# Designing a minibinder for a YlbF family regulator

The target is a YlbF family regulator from a Clostridiales bacterium.

Target sequence: MAKQRDEFQYAKELGKALASSEELKRLRNAQAELELDKEAAKLYKEQKTGIVPADEETIKGSPVVAELVSAEEGFKGLLKTINGIIGFYVTGEEKIEIGDSGYSGCSGCGMSP

Starting binder: KKTLKEAYKELSKAFDKLFEAFVEAVLSGGTVRETNRKIDKALESLAEALAELLEAVERERRQ

Here is the predicted structure of the unmutated complex.
Amino acid sequence: MAKQRDEFQYAKELGKALASSEELKRLRNAQAELELDKEAAKLYKEQKTGIVPADEETIKGSPVVAELVSAEEGFKGLLKTINGIIGFYVTGEEKIEIGDSGYSGCSGCGMSP
Amino acid sequence: KKTLKEAYKELSKAFDKLFEAFVEAVLSGGTVRETNRKIDKALESLAEALAELLEAVERERRQ
């Protein structure tokens, strides 16, 4: 079945935008550095499996791992933001993202009605 | 044939899988090329899930 409608085209454009995003580019560059540094690769794996604590002192022991972790946070944040925007418009919920809510964007930090 | 809520749930899973595809590729000892291949495959799945969601939206608007 041909899917040449505007909806299909918008889906392809989102994929292209993600593929060329600065967040994904940063993640790819960080992974490339990890591939070149076997000690960093070992530390990253041990951190993800819980063998080594994911604290600031441990991460500071490898700038390569620190950069990769930071890039992961950036990309994950981008994905969450895009999914939240889509969910807002698709479900008809005004300014309410699924799994989180707030009047001024600080409901988790302070008093909320 | 999917409802709007079902299609959005599938899209949310596709977003999660995209991030997890990167992490899994790196943990499996994957090269940059293998990691990129897995990310591209996950992006294709994401595009399919989004297209189905947008089709569900259009079905509801045309009723």
């Amino acid at each position: 079945m041909a899917k040449q409608r505007d909806e299909f085209q918008y889906a392809k454009e989102l994929g292209k935008a993600l593929a060329s995003s600065e967040e994904l580019k940063r993640l790819r560059n960080a992974q490339a550095e990890l591939e070149l540094d076997k000690e960093a690769a070992k530390l990253y794996k041990e951190q993800k499996t819980g063998i080594v604590p994911a604290d600031e002192e441990t991460i500071k022991g490898s700038p390569v791992v620190a950069e990769l972790v930071s890039a992961e946070e950036g990309f994950k944040g981008l994905l969450k933001t895009i999914n939240g925007i889509i969910g807002f418009y698709v479900t008809g919920e005004e300014k309410i993202e699924i799994g989180d809510s707030g009047y001024s964007g600080c409901s988790g930090c302070g008093m909320s009605p | 044939k999917k409802t709007l809520k079902e299609a959005y749930k599938e899209l949310s899973k596709a977003f999660d899988k995209l991030f997890e595809a990167f992490v899994e590729a790196v943990l499996s000892g994957g090269t940059v090329r293998e990691t990129n291949r897995k990310i591209d495959k996950a992006l294709e799945s994401l595009a399919e899930a989004l297209a189905e969601l947008l089709e569900a939206v259009e079905r509801e608007r045309r009723q």

All structures here are computed, and every effect on binding comes from a calculation on the interface rather than from an experiment.

## Variant 1

With Leu18→Val/Glu55→Leu, the binder is predicted to bind much more tightly than the starting design. Val18, in the first helix, rests against the target's Phe75 and Leu79, as the leucine did. In the second helix, Glu55 grazed the target's Glu7, whereas Leu55 has no lasting partner. The binder's Asn36 also gains packing against the target's Arg28.

Removing an acid near Glu7 may ease repulsion, but the contacts hardly explain so large a gain, and neither replacement is tested alone. This variant becomes the current lead.

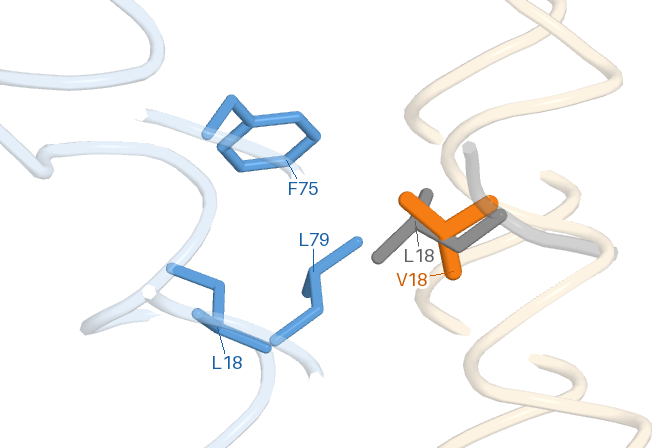
Leu18→Val beside the target's Leu18, Phe75 and Leu79, with the old side chain gray, the new one orange and target residues blue. Each close-up shows one of several predicted models, with close polar atoms joined by dashes; a bond that most other predictions lack is treated as absent in the text.

## Variant 2

Leu50→Trp/Val57→Thr is predicted to bind far more weakly than the current lead, and yields no reliable pose. In the lead's second helix, Leu50 lies against the target's Ala11, Leu14 and Ile86, and Val57 against its Val90. Tryptophan may be too bulky, or threonine's hydroxyl may suit a nonpolar contact poorly. Neither is kept.

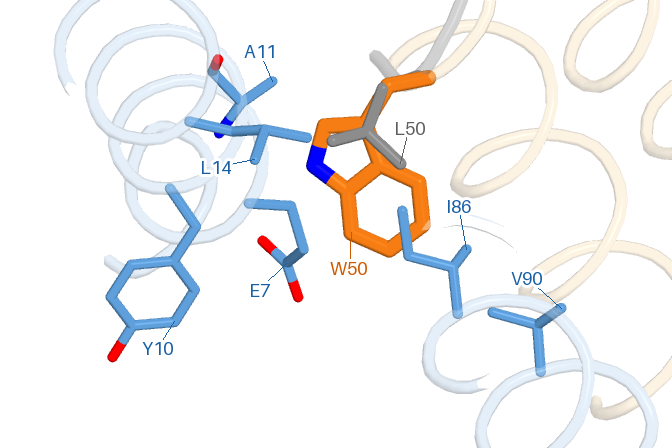
Leu50→Trp amid the target's Glu7, Tyr10, Ala11, Leu14, Ile86 and Val90.

## Variant 3

Leu11→Phe/Leu55→Val also gives much weaker predicted binding. Leu11, in the first helix, meets the target's Ile86, and the phenylalanine reaches Asn83 as well. Val55 only brushes the target's Glu7. Farther away, the binder's Thr35 loses its hydrogen bond and packing with the target's Gln31. Perhaps the larger ring shifts how the binder sits, though the two replacements cannot be separated. The lead stands.

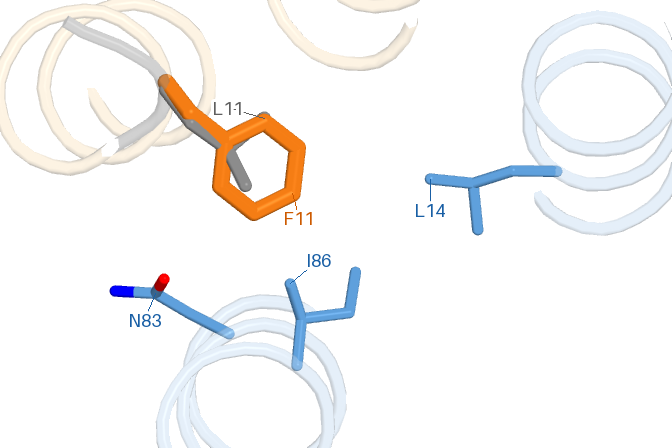
Leu11→Phe near the target's Leu14, Asn83 and Ile86.

## Variant 4

Leu50→Phe, on its own, is predicted to tighten binding. The ring keeps the leucine's contacts with the target's Ala11, Leu14 and Ile86 and adds Tyr10. A broader nonpolar side chain probably fills this patch more completely, with an aromatic neighbor to lean on. Phe50 joins the current lead.

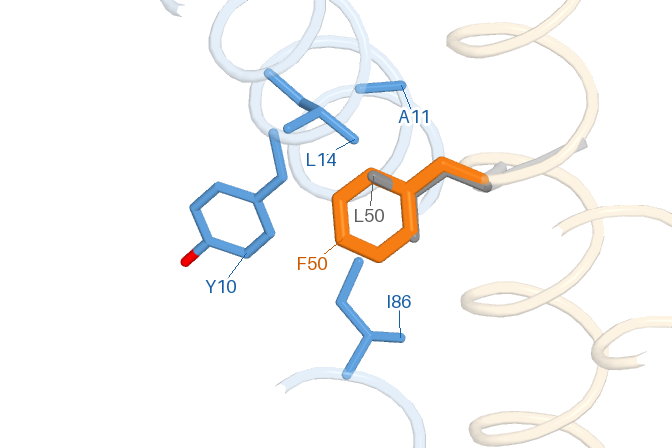
Leu50→Phe with the target's Tyr10, Ala11, Leu14 and Ile86.

## Variant 5

After Phe50→His, the binder is predicted to bind more weakly. Histidine still meets the target's Ala11, Leu14 and Ile86, but loses Tyr10. A ring as such seems insufficient: this one is smaller and polar, and its nitrogens are probably costly to bury among hydrocarbon side chains. Phenylalanine stays.

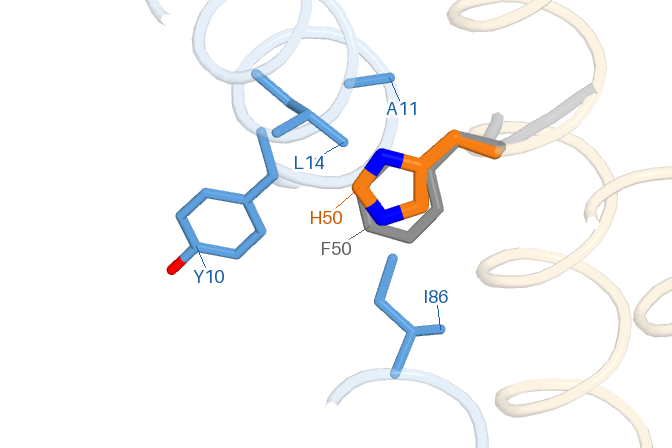
Phe50→His facing the target's Tyr10, Ala11, Leu14 and Ile86.

## Variant 6

Phe15→Tyr/Phe22→Tyr adds hydroxyls along the first helix, and predicted binding is much weaker. Phe15 lies across the target's Leu79, Ile82, Asn83 and Ile86; Tyr15 loses both isoleucines. Tyr22 gains a hydrogen bond to the target's Glu72 and keeps Leu27 and Gln31, but gives up Leu68. The binder's Val26 packing and Thr35 hydrogen bond with the target's Gln31 disappear too.

The new hydrogen bond apparently cannot pay for the lost packing, though either tyrosine could be the main culprit. Both phenylalanines remain.

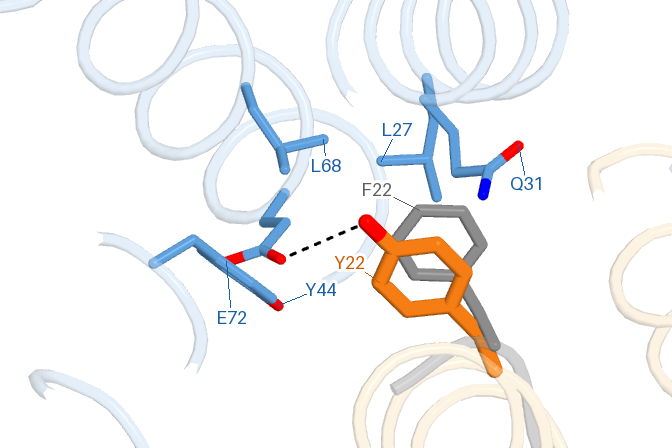
Phe22→Tyr among the target's Leu27, Gln31, Tyr44, Leu68 and Glu72.

## Variant 7

Tyr8→Phe/Thr31→Ser leaves predicted binding essentially unchanged. Tyr8, in the first helix, hydrogen-bonds to the target's Asn83, including its backbone. Phenylalanine forfeits those bonds but still packs against Asn83, Ile86 and Gly87. In the binder's loop, serine skims the target's Gln31 and Glu35 just as threonine did. This suggests that the ring at position 8 matters more than its hydroxyl. The lead is retained.

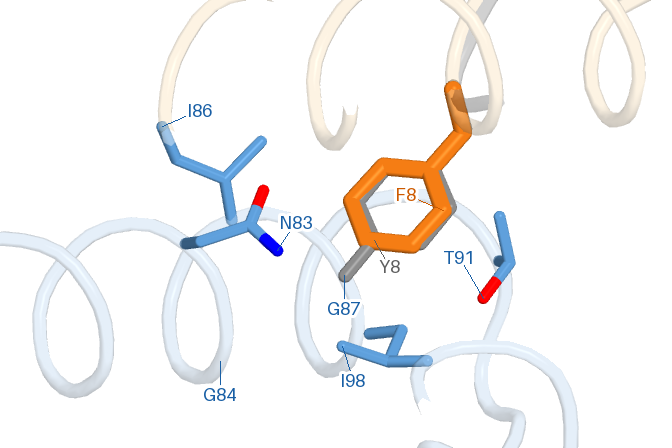
Tyr8→Phe beside the target's Asn83, Gly84, Ile86, Gly87, Thr91 and Ile98.

## Variant 8

For Leu11→Lys/Asp40→Thr, the prediction is far weaker binding, with no dependable pose. Lysine brings a charge to the position that rests on the target's nonpolar Ile86. Threonine, in the second helix, removes the charge behind Asp40's salt bridge with the target's Arg28. Either could be damaging, and both are dropped.

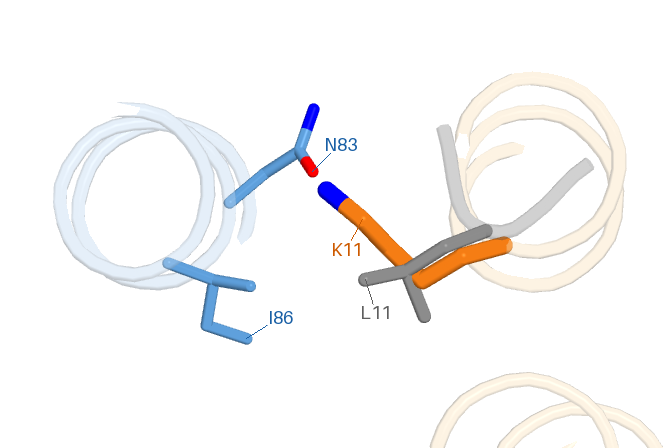
Leu11→Lys, laid onto the earlier design's pose, near the target's Asn83 and Ile86.

## Variant 9

Leu46→Trp alone is predicted to weaken binding greatly, and the complex has no trustworthy pose. In the lead's second helix, Leu46 sits against the target's Leu14. Tryptophan is also largely hydrophobic, so the likeliest explanation is a lack of room for its wide, rigid ring system. Leucine stays.

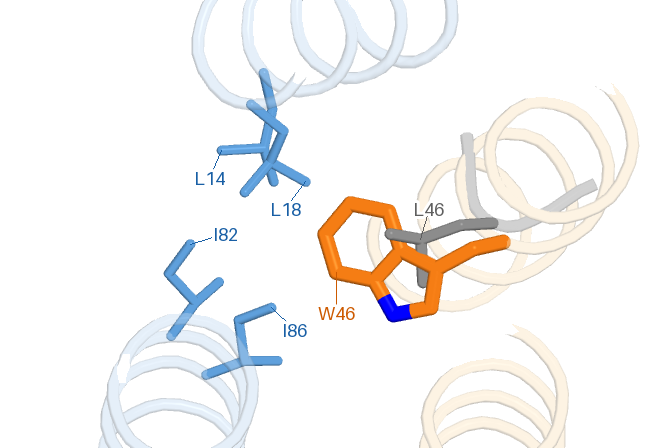
Leu46→Trp with the target's Leu14, Leu18, Ile82 and Ile86.

## Variant 10

The Val23→Thr/Phe50→Leu variant is predicted to bind more weakly than the current lead. Val23, in the first helix, packs against the target's Lys48, while Thr23 merely grazes Glu72. Leu50 holds the target's Ala11 and Leu14 but loses Tyr10 and Ile86. Nearby, the binder's Ala47 and Leu54 lose the target's Ala11 and Tyr10, respectively, although Leu55 picks up its Phe8.

This agrees with the preference for phenylalanine in variant 4, but Thr23 may share the cost. Neither replacement is carried forward.

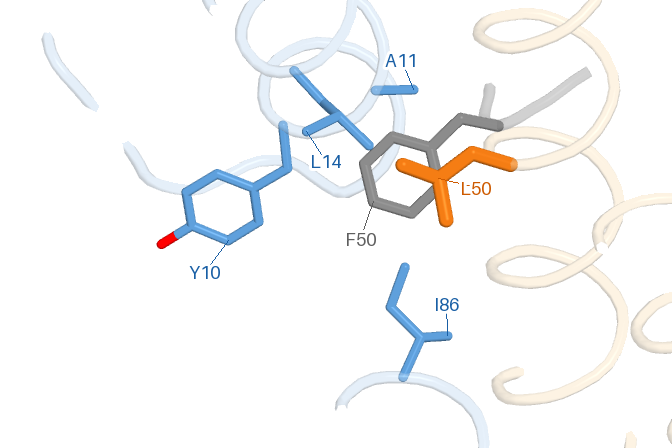
Phe50→Leu against the target's Tyr10, Ala11, Leu14 and Ile86.

## Variant 11

Ser12→Asn/Leu54→His is predicted to bind much more weakly, and its placement on the target is uncertain. In the lead, Ser12 of the first helix hydrogen-bonds to the target's Asn83, and Leu54 of the second lies against its Glu7 and Tyr10. The longer asparagine may not fit where serine does, and histidine may pack less well than leucine. The lead is unchanged.

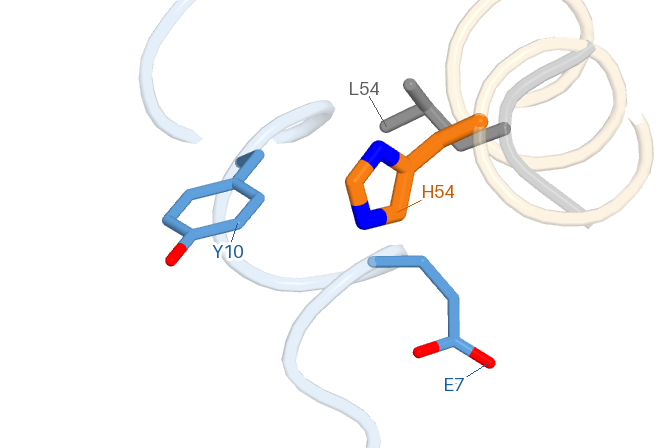
Leu54→His next to the target's Glu7 and Tyr10.

## Variant 12

With Phe15→Ile/Ala47→Pro, predicted binding is far weaker and no convincing pose emerges. Isoleucine probably cannot span the target surface from Leu79 to Ile86 that Phe15 covers. Ala47 faces the target's Ala11 from the middle of the second helix, where proline would remove a backbone hydrogen bond and could force a kink. The cause may thus lie in the interface or the fold, and neither replacement is kept.

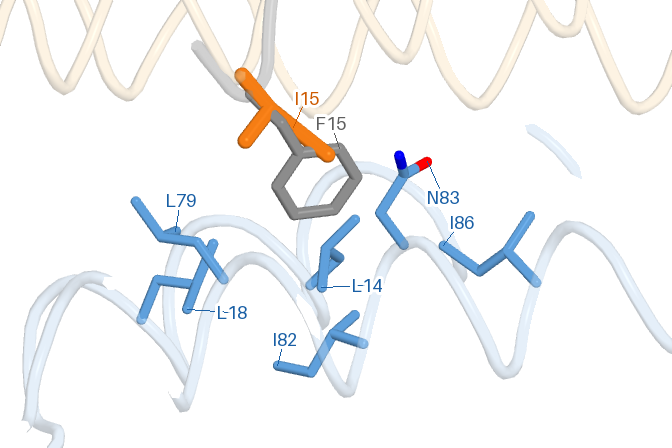
Phe15→Ile, laid onto the earlier design's pose, with the target's Leu14, Leu18, Leu79, Ile82, Asn83 and Ile86.

## Variant 13

Val26→Ala/Arg62→Met markedly weakens predicted binding. Val26, late in the first helix, packs against the target's Gln31 and Tyr44, which alanine scarcely reaches. At the binder's C-terminal end, Arg62 only brushed the target's Lys3, and methionine finds no stable contact. The lost valine packing is the more plausible cause, although it is not isolated. The lead stands.

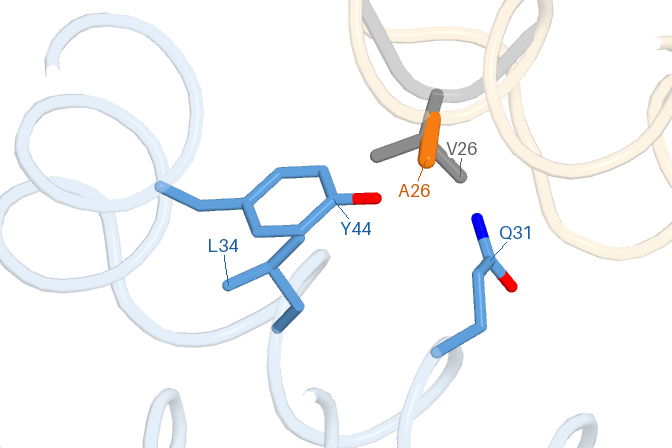
Val26→Ala near the target's Gln31, Leu34 and Tyr44.

## Variant 14

Glu58→Arg makes no appreciable difference to predicted binding. Glu58, late in the second helix, sits near the like charge of the target's Glu7, so a reversal looks attractive on paper. Yet arginine only skims Gln4 and Glu7 and forms no salt bridge. Water may screen the charges at this edge of the interface. The lead keeps Glu58.

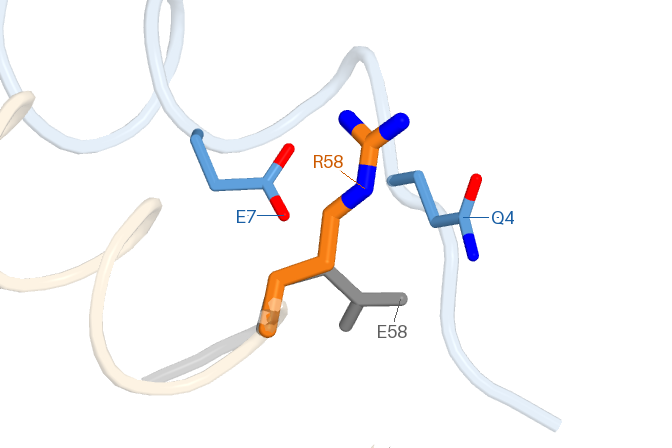
Glu58→Arg beside the target's Gln4 and Glu7.

## Variant 15

Asp40→Glu/Phe50→Ala is predicted to bind far more weakly. Glu40 preserves the salt bridge with the target's Arg28, but Ala50 retains only the target's Ala11, abandoning Tyr10, Leu14 and Ile86. Given the other results at position 50, the vacated hydrophobic patch is the likely reason, though a cost from the longer acid cannot be excluded. Both are dropped.

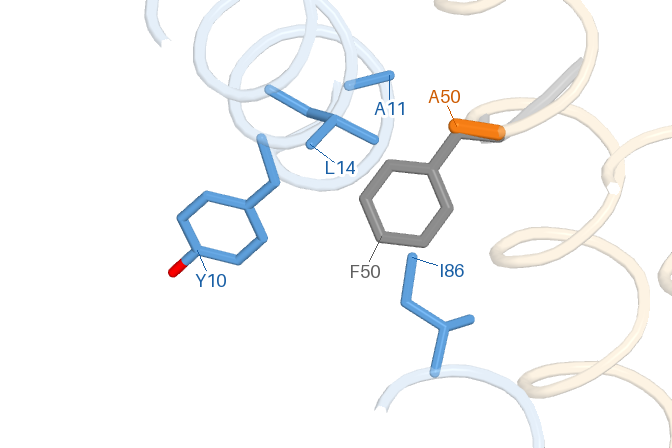
Phe50→Ala opposite the target's Tyr10, Ala11, Leu14 and Ile86.

## Variant 16

With Asn36→Thr/Ile39→Val, both in the second helix, the binder is predicted to bind more tightly. Asn36 hydrogen-bonded to and packed against the target's Arg28, which threonine only grazes. Val39 keeps the isoleucine's contact with the target's Leu24, and the binder's Asp40 still pairs with Arg28. Smaller side chains may let the helix settle more comfortably, but the contacts do not explain the gain or assign it to either replacement. Both are kept.

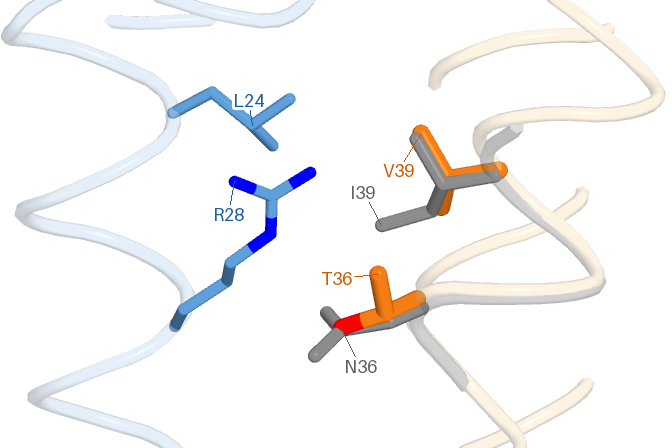
Asn36→Thr/Ile39→Val with the target's Leu24 and Arg28.

## The final design

Variant 16 is the best design of the run and is predicted to bind much more tightly than the start, with a confidently modelled interface. It carries Leu18→Val/Asn36→Thr/Ile39→Val/Leu50→Phe/Glu55→Leu.

Final sequence: KKTLKEAYKELSKAFDKVFEAFVEAVLSGGTVRETTRKVDKALESLAEAFAELLLAVERERRQ

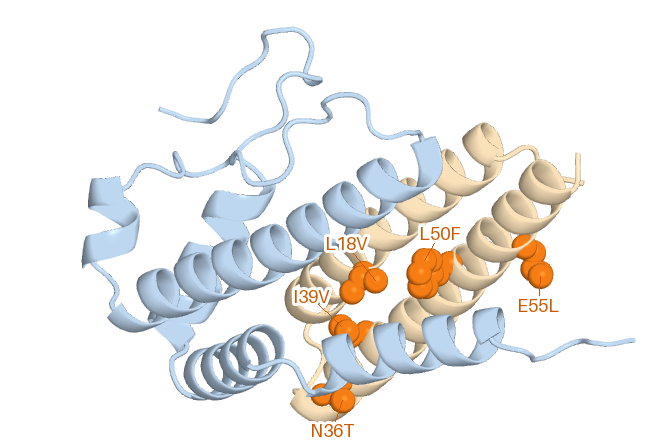
The final complex, with the target pale blue, the binder pale orange and side chains that differ from the start as orange spheres.

## What this target wants from a binder

The predictions favor two helices presenting nonpolar side chains of well-matched size. The clearest case is binder position 50, where phenylalanine covers the target's Tyr10, Ala11, Leu14 and Ile86 and outperforms leucine and histidine. Position 46, against the target's Leu14, prefers leucine to tryptophan.

Paired replacements give less certain support for Phe15 over the target's Leu79, Ile82 and Ile86, Phe22 over its Leu27 and Leu68, Leu11 on its Ile86, and Val26 against its Gln31 and Tyr44. Valine is enough at binder positions 18 and 39, and either aromatic ring tried serves at position 8.

Among polar contacts, the best design retains Ser12 with the target's Asn83, Thr35 with its Gln31 and Asp40 with its Arg28, though none is tested alone. The hydrogen bonds from Tyr8 and Asn36 appear dispensable, and reversing the charge at position 58 brings no predicted benefit.

The predictions argue for avoiding tryptophan at 46 and 50, polar or charged groups on the hydrophobic contacts, alanine at 26 and 50, and proline within the second helix.